Target, STAS domain-containing protein from Marinagarivorans: MSQSVELELPENLTVAHVQALHEQLETLVDDKKNDSIIAHAKDVRRVDTAGLQLLLVAKEAAKERQISWVWDEPSDVLVGGARLLGMHTKLDIQ
Starting binder, an antibody Fv: VH: QVQLQQSGPELVRPGASVKISCKASGYTFTKYIINWVKQRPGQGLEWIGWIGPRRGKTKYNEKFKGKATLTVDKSSSTAFMQLSSLTSEDSAVYFCATKVDLSEEYWGQGTTVTVSS VL: DIVMTQAAFSNPVTLGTSASISCRSSKSLQEPNGPARLYWYLQRPGQSPQLLIYRTLNRASGVPDRFSGSGSGTDFALRISRVEAEDVGVYYCGQDTDLRSTFGTGTKLELK

Structure prediction before any mutation:
């Protein structure tokens, strides 16, 4: 059965705020004990290209490691930002 | 030592509800999902759903939507499953399970629910 | 939902010989970057299920090397070399595509 770890995304996914998230994401995707990540995205209220690129890189790194990525309640801001930048298909986000 | 300790057997009447507990120890409770599985007497395993303890995110087998409700209490490291509108089809052993590593999966001892008329 | 199919019984086996248990999925479980997310469990009489094999090929912690898994796509097998008395029980395959688990109906291993 599924093993899954939970990740809380911050309110700000912007270039000024992504360093701590980058370190957290590296820890999750590099941990060979992890099988799936549930990304809680309800609280995301600001995004920029740097934040969305970080999520895309992390999701792609997870895929390479056979770690499933599941979105939980992605905010309208996150979904809208992904659509505006043409990244919503690669992020598999509605 | 990772351990999932389930509540004791339940004898209940049709139409009632029952709430089963699953107390976790030996790992960080909020890090991993808890799965719930049904096994009717002499039959196979049926996945009910899982709950993520951090936000209470759930995913259900469609057959159990409206029948099972999964919750957690983070302060006691305990997961719960409530079964509603009980019928004889709900008479089964119910397991909770968690996986803290790809190679390590832990199951509770099972809780027998008997629905008698 | 992905349906997992198993025969209800294996052929009875003699202690010390090999057994093989088959599992078929209603849809391909093929993964782009590795083995399918297919699992094997043993449930001994009166016990909770025990994970034997994860991701088709890998033995879980503490599982003897006489257990091995194989297969891809829709067809999977568990092989038990040198069957021992403690191997008696019901064997379930399972999968968890999209974090939605389904199990096979179980195959009972019996000794002659």
């Amino acid at each position: 059965m599924s093993q899954s770890v939970e990740l809380e995304l911050p309110e700000n996914l912007t270039v000024a705020h992504v360093q701590a998230l980058h370190e957290q994401l590296e820890t999750l995707v590099d941990d060979k004990k992890n099988d799936s990540i549930i990304a809680h995205a309800k609280d995301v209220r600001r995004v920029d290209t740097a934040g969305l690129q970080l999520l895309l890189v992390a999701k792609e790194a997870a895929k390479e490691r056979q770690i499933s990525w599941v979105w939980d309640e992605p905010s309208d801001v996150l979904v809208g930002g992904a659509r505006l930048l043409g990244m919503h298909t690669k992020l598999d986000i509605q | 030592q990772v351990q999932l300790q389930q509540s004791g057997p339940e004898l209940v009447r049709p139409g009632a509800s029952v709430k089963i507990s699953c107390k976790a120890s030996g790992y960080t409770f909020t890090k991993y999902i808890i799965n719930w599985v049904k096994q009717r007497p002499g039959q196979g395993l049926e996945w009910i759903g899982w709950i993520g303890p951090r936000r209470g995110k759930t995913k259900y087998n469609e057959k159990f939507k409206g029948k099972a409700t999964l919750t957690v209490d983070k302060s006691s490291s305990t997961a719960f499953m409530q079964l509603s509108s009980l019928t004889s089809e709900d008479s089964a052993v119910y397991f909770c399970a968690t996986k803290v590593d790809l190679s390590e999966e832990y199951w509770g001892q099972g809780t027998t629910v008997t629905v008698s008329s | 939902d992905i349906v997992m199919t198993q025969a209800a019984f294996s052929n009875p086996v003699t202690l010390g010989t090999s057994a093989s248990i088959s599992c078929r999925s209603s849809k391909s479980l093929q993964e782009p970057n590795g083995p399918a997310r297919l699992y094997w469990y043993l449930q001994r009489p009166g016990q909770s299920p025990q994970l034997l094999i994860y991701r088709t090929l890998n033995r879980a912690s503490g599982v003897p090397d006489r257990f091995s898994g194989s297969g891809s796509g829709t067809d999977f097998a568990l092989r038990i070399s040198r069957v021992e008395a403690e191997d008696v029980g019901v064997y379930y395959c399972g999968q968890d595509t999209d974090l939605r688990s389904t199990f096979g109906t179980g195959t009972k291993l019996e000794l002659k």

Every structure and every verdict on binding in this note is computed; none comes from an experiment. Residues are numbered sequentially along each chain shown, not by an antibody scheme.

The site on the target combines its N-terminal segment (Met1 to Glu8) with neighbouring strand residues Ser36, Ile38, His40, Ser68 and Val70 to Asp72. Loops around Lys32 to Asp35 and Gln66, and a helix at Lys63 and Glu64, complete it. Much of this surface is polar, and it carries several acids.

In the starting model, VH covers most of the N-terminal segment. VH Ile33 pairs backbone to backbone with target Ser4, while VH Arg55 and VH Lys57 form salt bridges with target acids: Arg55 with Glu8 and Asp43, Lys57 with Asp72. VL sits over the loops, where VL Arg37 and VL Arg55 both form salt bridges with target Asp35. Target Met1 lies between the chains, touched by VH Trp107 and VL Phe103 among others.

Each candidate below carries one mutation and is compared with the running best, which at first is the starting design.

## VH L102I

VH Leu102 is in CDR-H3, where its side chain rests against target Asp35. The mutation exchanges it for its branched isomer, isoleucine.

Computed binding goes up, and L102I enters the running best. In the model Ile102 touches both Lys33 and Asp35 of the target, and its backbone now hydrogen-bonds with that of Lys33. The backbone of VH Lys31 gains a similar bond to target Glu6, though VH Tyr32 loses its contact with Gln3. Isoleucine's preference for extended backbone may favor the new pairing.

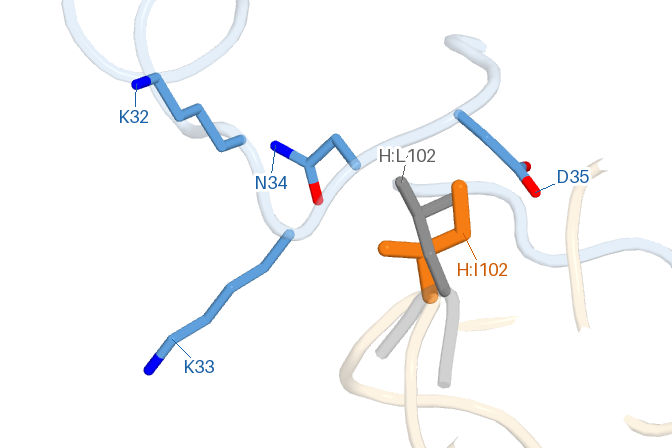
VH L102I near target Lys32, Lys33, Asn34 and Asp35, with the old side chain in gray, the new one in orange and the target's residues in blue. Dashes in these pictures mark polar contacts in a single prediction; some don't hold up in repeat predictions, and the text doesn't count them.

## VH I33F

VH Ile33, in CDR-H1, lies against target Ser2 and Ser4 and shares a backbone-to-backbone hydrogen bond with Ser4. Phenylalanine puts a larger, aromatic side chain there.

The predicted effect is strongly negative, so the running best is unchanged. Phe33 reaches Ser4, Glu6 and Ile38 of the target but loses Ser2 and the backbone bond to Ser4. VH Lys31 and VH Arg54 also lose their backbone bonds to Glu6. The larger ring probably disturbs how this loop lies along the target strand.

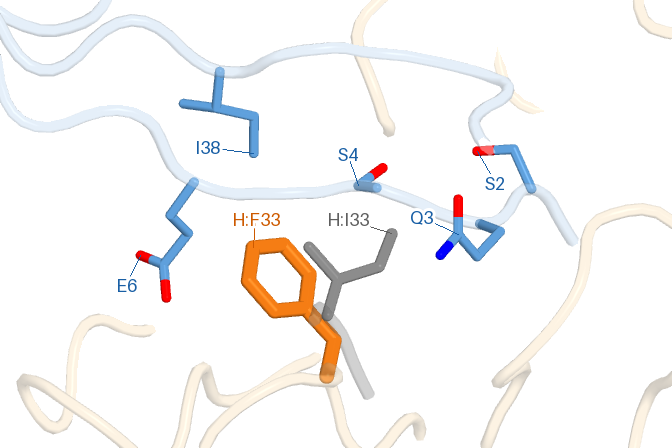
VH I33F beside target Ser2, Gln3, Ser4, Glu6 and Ile38.

## VH G52E

VH Gly52 is in CDR-H2, with only a marginal contact to target Glu6. This mutation gives the position an acidic side chain.

By the model, the candidate is far less likely to bind, and the running best stays in place. The placement of Glu52 is too uncertain to read contacts from. A plausible reason is that a position occupied by glycine has little room for a side chain.

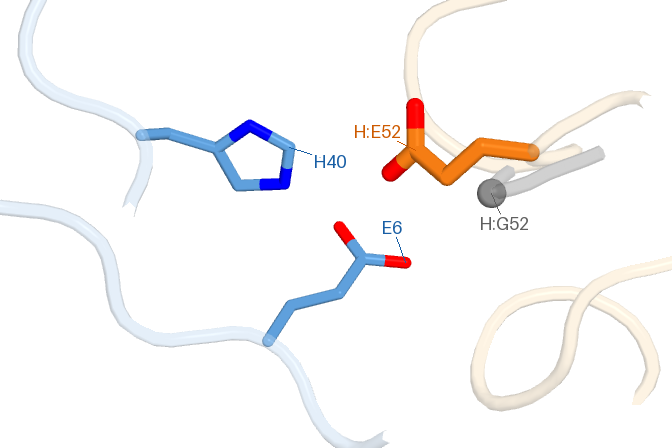
VH G52E in the region of target Glu6 and His40.

## VL Y39W

VL Tyr39, in CDR-L1, is at the edge of target Met1 and Asp35, making only slight contact with each. Tryptophan keeps the aromatic character and adds bulk.

Computed binding is essentially level with the running best, which is kept. Trp39 has the same slight contacts. Elsewhere, VH Lys31 gains contact with Val5, while VH Glu105 and VL Asp96 lose side-chain hydrogen bonds to the backbones of Met1 and Ser2, respectively. One aromatic residue seems able to stand in for another here.

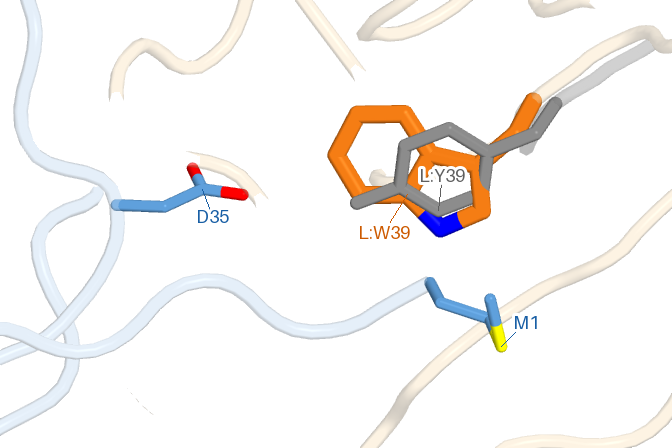
VL Y39W near target Met1 and Asp35.

## VH I33P

The same CDR-H1 isoleucine, VH Ile33, is replaced by proline. As before, the original residue touches target Ser2 and Ser4 and pairs with the backbone of Ser4.

Computed binding goes down, plainly though not drastically, and the mutation is not carried forward. Pro33 touches only Ser4, and the backbone pairing is gone. That fits proline's chemistry, since it has no backbone N-H to offer. VH Ile102 also loses contact with Lys33, and VH Val37 with Met1.

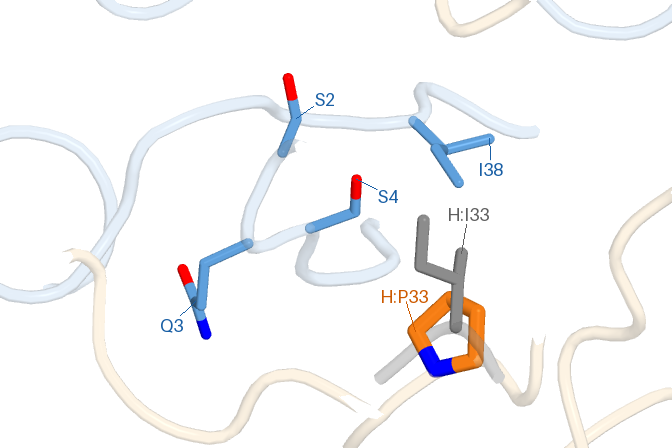
VH I33P beside target Ser2, Gln3, Ser4 and Ile38.

## VL R55I

VL Arg55 belongs to CDR-L2. In the running best its side chain lies on target Gln66 and hydrogen-bonds to that residue's backbone. Isoleucine removes both the charge and the hydrogen-bonding group.

The model makes this candidate far less likely to bind, so Arg55 remains. Ile55 only grazes Gln66. The backbone pairings of VH Ile33 with Ser4 and VH Lys31 with Glu6 are lost as well, although VH Lys99 gains a salt bridge with Asp35. A greasy side chain probably cannot replace arginine's polar contacts here.

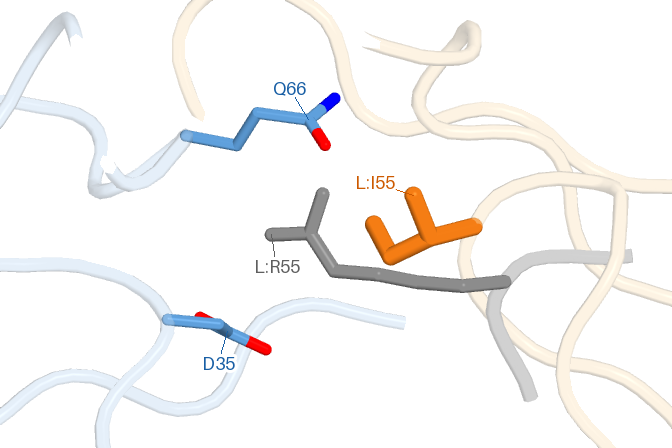
VL R55I near target Asp35 and Gln66.

## VH G52R

VH Gly52, the CDR-H2 glycine at the margin of target Glu6, now receives a long basic side chain.

The predicted effect is strongly negative, and the running best does not change. Yet Arg52 does find partners: it forms a salt bridge with Glu6 and a hydrogen bond with Ser4. Against this, VH Ile33 loses its contact and backbone pairing with Ser4, and VH Trp50 loses Ile38. Since acidic and basic side chains both do badly here, bulk is a likelier problem than charge.

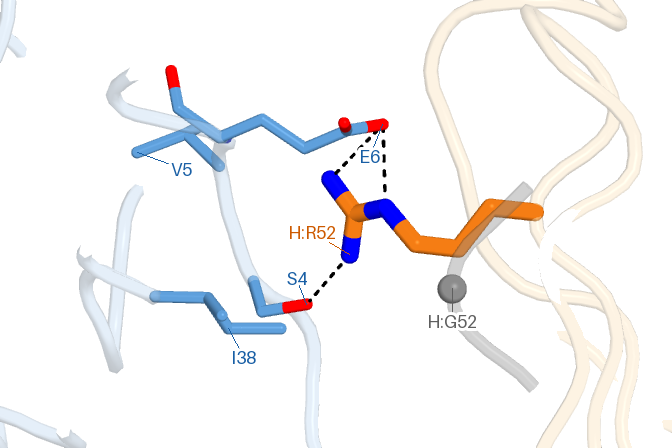
VH G52R among target Ser4, Val5, Glu6 and Ile38.

## VL R37F

VL Arg37, in CDR-L1, forms a salt bridge with target Asp35 and hydrogen-bonds to its backbone. Phenylalanine swaps the positive charge for an aromatic ring.

Computed binding falls a long way, leaving the running best as it was. Phe37 still touches Asp35 and also reaches Ser68, but contact is all it offers. Two backbone pairings in VH disappear too, Ile33 with Ser4 and Ile102 with Lys33. The likely cost is an acid left without its basic partner.

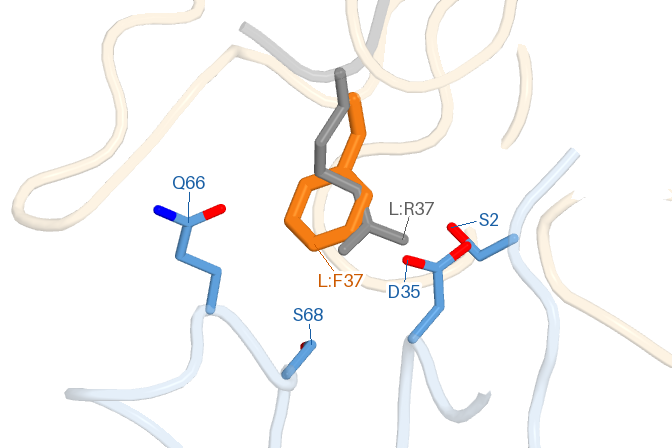
VL R37F beside target Ser2, Asp35, Gln66 and Ser68.

## VH I33Q

VH Ile33 is tested again, this time as glutamine, which is polar and unbranched. The isoleucine's contacts are still Ser2 and Ser4 of the target, with the backbone bond to Ser4.

By the model this candidate is less likely to bind, by a plain margin, and isoleucine stays. Gln33 gains side-chain hydrogen bonds with both Ser2 and Ser4, but the backbone-to-backbone bond with Ser4 is missing. Phenylalanine, proline and glutamine all lose that bond, which may be a shared part of their cost.

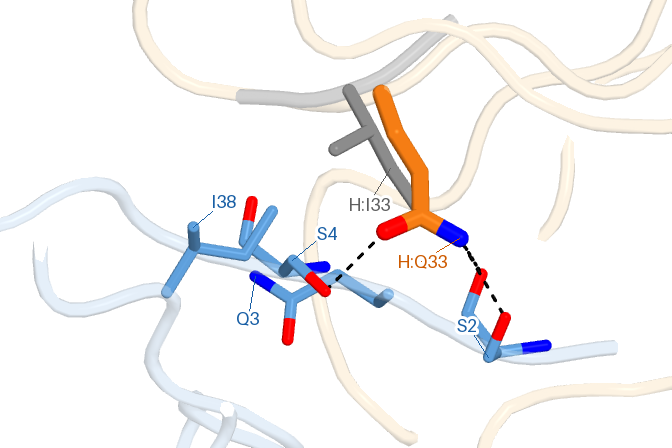
VH I33Q beside target Ser2, Gln3, Ser4 and Ile38.

## VL G34L

VL Gly34 is in CDR-L1, just within reach of target Gln66. Leucine adds a sizeable hydrophobic side chain.

The predicted effect is negative and large; the mutation is dropped. Leu34 does lie against Gln66, and VL Glu31 gains a hydrogen bond with Ser68. On the VH side, however, Lys31 and Arg54 lose backbone bonds to Glu6, and Ile33 loses its pairing with Ser4. The added bulk perhaps shifts the way the whole binder sits.

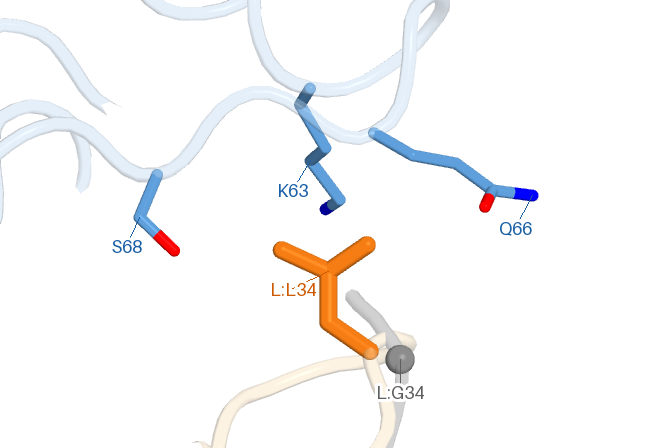
VL G34L near target Lys63, Gln66 and Ser68, with the old binder laid onto the new pose.

## VH T30H

VH Thr30 is at the rim of CDR-H1, only just near target Glu6. Histidine is larger and can carry a positive charge.

No real change is predicted, so the running best keeps threonine. His30 has the same faint contact with Glu6, and no other contact shifts. The position is probably too peripheral for its side chain to matter much.

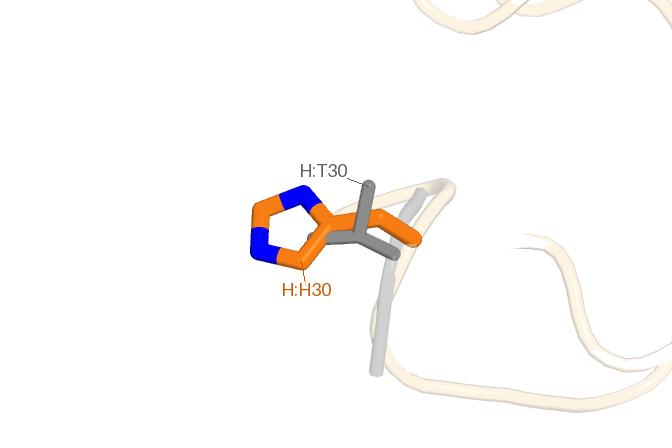
VH T30H, with no target residue close enough to be drawn.

## VH K99H

VH Lys99, in CDR-H3, touches target Gln3 and hydrogen-bonds through its side chain to the backbone of Met1. The mutation substitutes histidine.

Computed binding stays about where it was, and lysine is retained. His99 reproduces both interactions, which would explain the near-equal result: either side chain can supply a polar group at this spot.

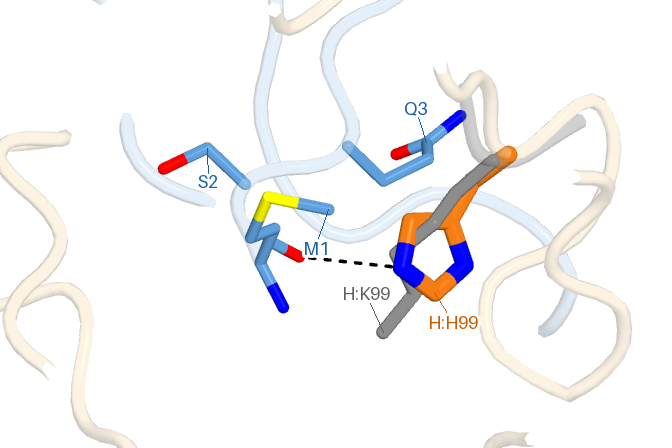
VH K99H beside target Met1, Ser2 and Gln3.

## VL L99M

VL Leu99 is in CDR-L3, against Ser2, Ser36 and Val70 of the target. Methionine is also hydrophobic, but longer and unbranched.

This candidate is more likely to bind, by the model, and becomes the running best, now with VH L102I and VL L99M. Met99 keeps Ser2 and Ser36 but gives up Val70. VH Ile33 gains contact with Gln3, and VH Arg54 with His40. Methionine's flexibility may help it settle, though the contacts alone do not clearly account for the gain.

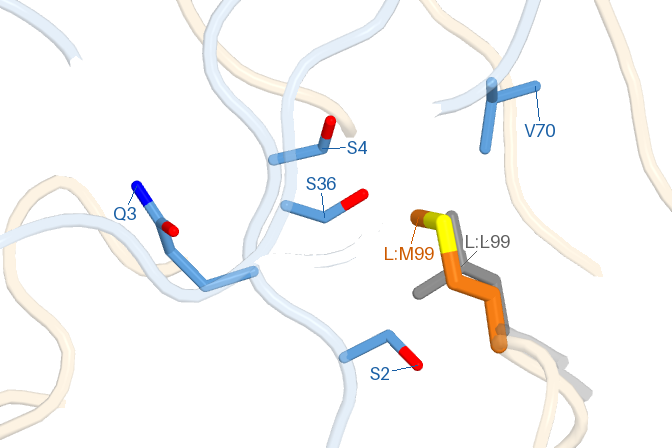
VL L99M among target Ser2, Gln3, Ser4, Ser36 and Val70.

## VH K99N

VH Lys99 is mutated once more, to the shorter, uncharged asparagine. In the current running best the lysine touches target Gln3.

The predicted effect is negative and plain, so Lys99 remains. Asn99 still touches Gln3, but three contacts elsewhere are lost: VH Ile33 with Gln3, VL Arg37 with Asp35 and VL Asp96 with Met1. Asparagine's shorter reach may contribute, but its own contacts do not explain the drop.

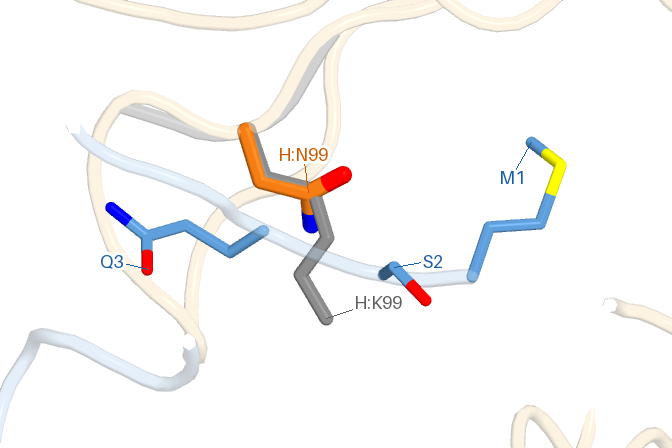
VH K99N beside target Met1, Ser2 and Gln3.

## VL D96S

VL Asp96, in CDR-L3, touches target Met1 and Ser2 and hydrogen-bonds to Ser2, both side chain and backbone. It also sits close to Asp35, an acid of like charge. Serine is smaller and neutral.

Computed binding goes up, and D96S joins the running best. Ser96 still touches Met1 and Ser2 without the hydrogen bonds, while VL Ser101 gains one to Ser2. Some contacts with Glu64 and Asp35 are lost. Relief from the repulsion between Asp96 and Asp35 is the likeliest benefit.

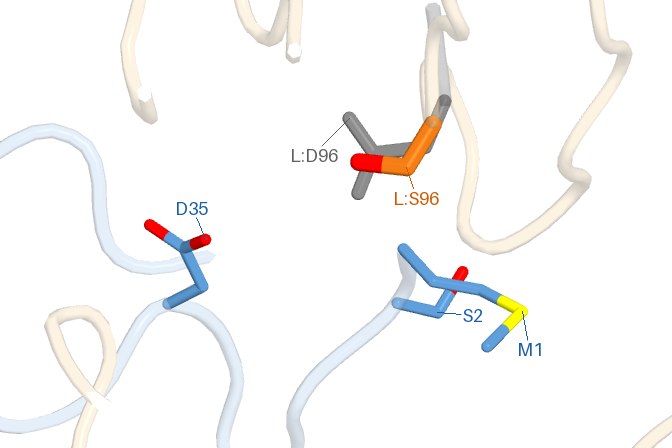
VL D96S near target Met1, Ser2 and Asp35.

## VH N35S

VH Asn35, in CDR-H1, lies against target Met1, and its side chain hydrogen-bonds to the backbone of Ser2. Serine is a shorter polar replacement.

The model sees next to no difference, and asparagine is kept. Ser35 retains Met1 but not the bond to Ser2. VL Ser96 now bonds to the backbone of Ser2 and VL Tyr39 to that of Met1, whereas VH Arg54 loses a salt bridge with Glu8. These gains and losses may roughly cancel.

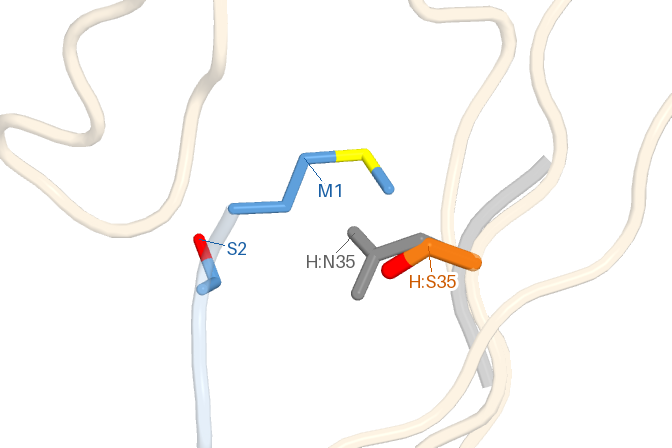
VH N35S beside target Met1 and Ser2.

## Final design

The overall best is the starting Fv with VH L102I, VL L99M and VL D96S. Its computed binding is far better than that of the start, and its modelled interface is confident.

Final binder: VH: QVQLQQSGPELVRPGASVKISCKASGYTFTKYIINWVKQRPGQGLEWIGWIGPRRGKTKYNEKFKGKATLTVDKSSSTAFMQLSSLTSEDSAVYFCATKVDISEEYWGQGTTVTVSS VL: DIVMTQAAFSNPVTLGTSASISCRSSKSLQEPNGPARLYWYLQRPGQSPQLLIYRTLNRASGVPDRFSGSGSGTDFALRISRVEAEDVGVYYCGQSTDMRSTFGTGTKLELK

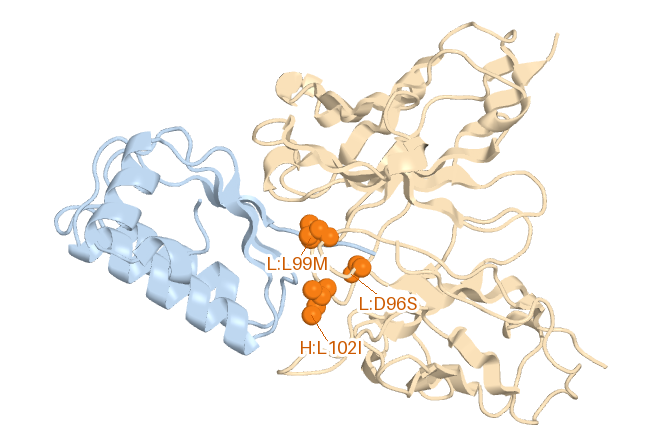
The whole final complex, target in pale blue and binder in pale orange, with the side chains that differ from the start as orange spheres.

## What this target wants from a binder

The predictions favor a VH that pairs closely with the target's N-terminal segment. At VH 33 they favor isoleucine; aromatic, proline and polar replacements all score worse, and all lose the backbone bond to Ser4. VH 102 does better with isoleucine than with leucine.

Basic side chains suit the acids. VL Arg37 answers Asp35, and VL Arg55 holds Gln66 and, in the final model, Asp35 too. Each was tested with only one hydrophobic replacement, at a large predicted cost. VH Arg54, Arg55 and Lys57 make similar salt bridges with Glu8, Asp43 and Asp72, but were never varied. Near Asp35, a small neutral serine at VL 96 is favored over an acid.

Glycine looks best left alone at VH 52, where both charged replacements fail badly in the model, and probably at VL 34, where only leucine was tried. At VL 99 a flexible methionine is favored over leucine, for reasons the contacts leave open.

Other positions appear more forgiving: VH 30 accepts threonine or histidine, VH 35 asparagine or serine, and VL 39 tyrosine or tryptophan. VH 99 takes lysine or histidine about equally, but asparagine is predicted to be worse. What to avoid, then, is bulk at the glycines, loss of the VL arginines, and anything at VH 33 that disturbs the pairing with Ser4.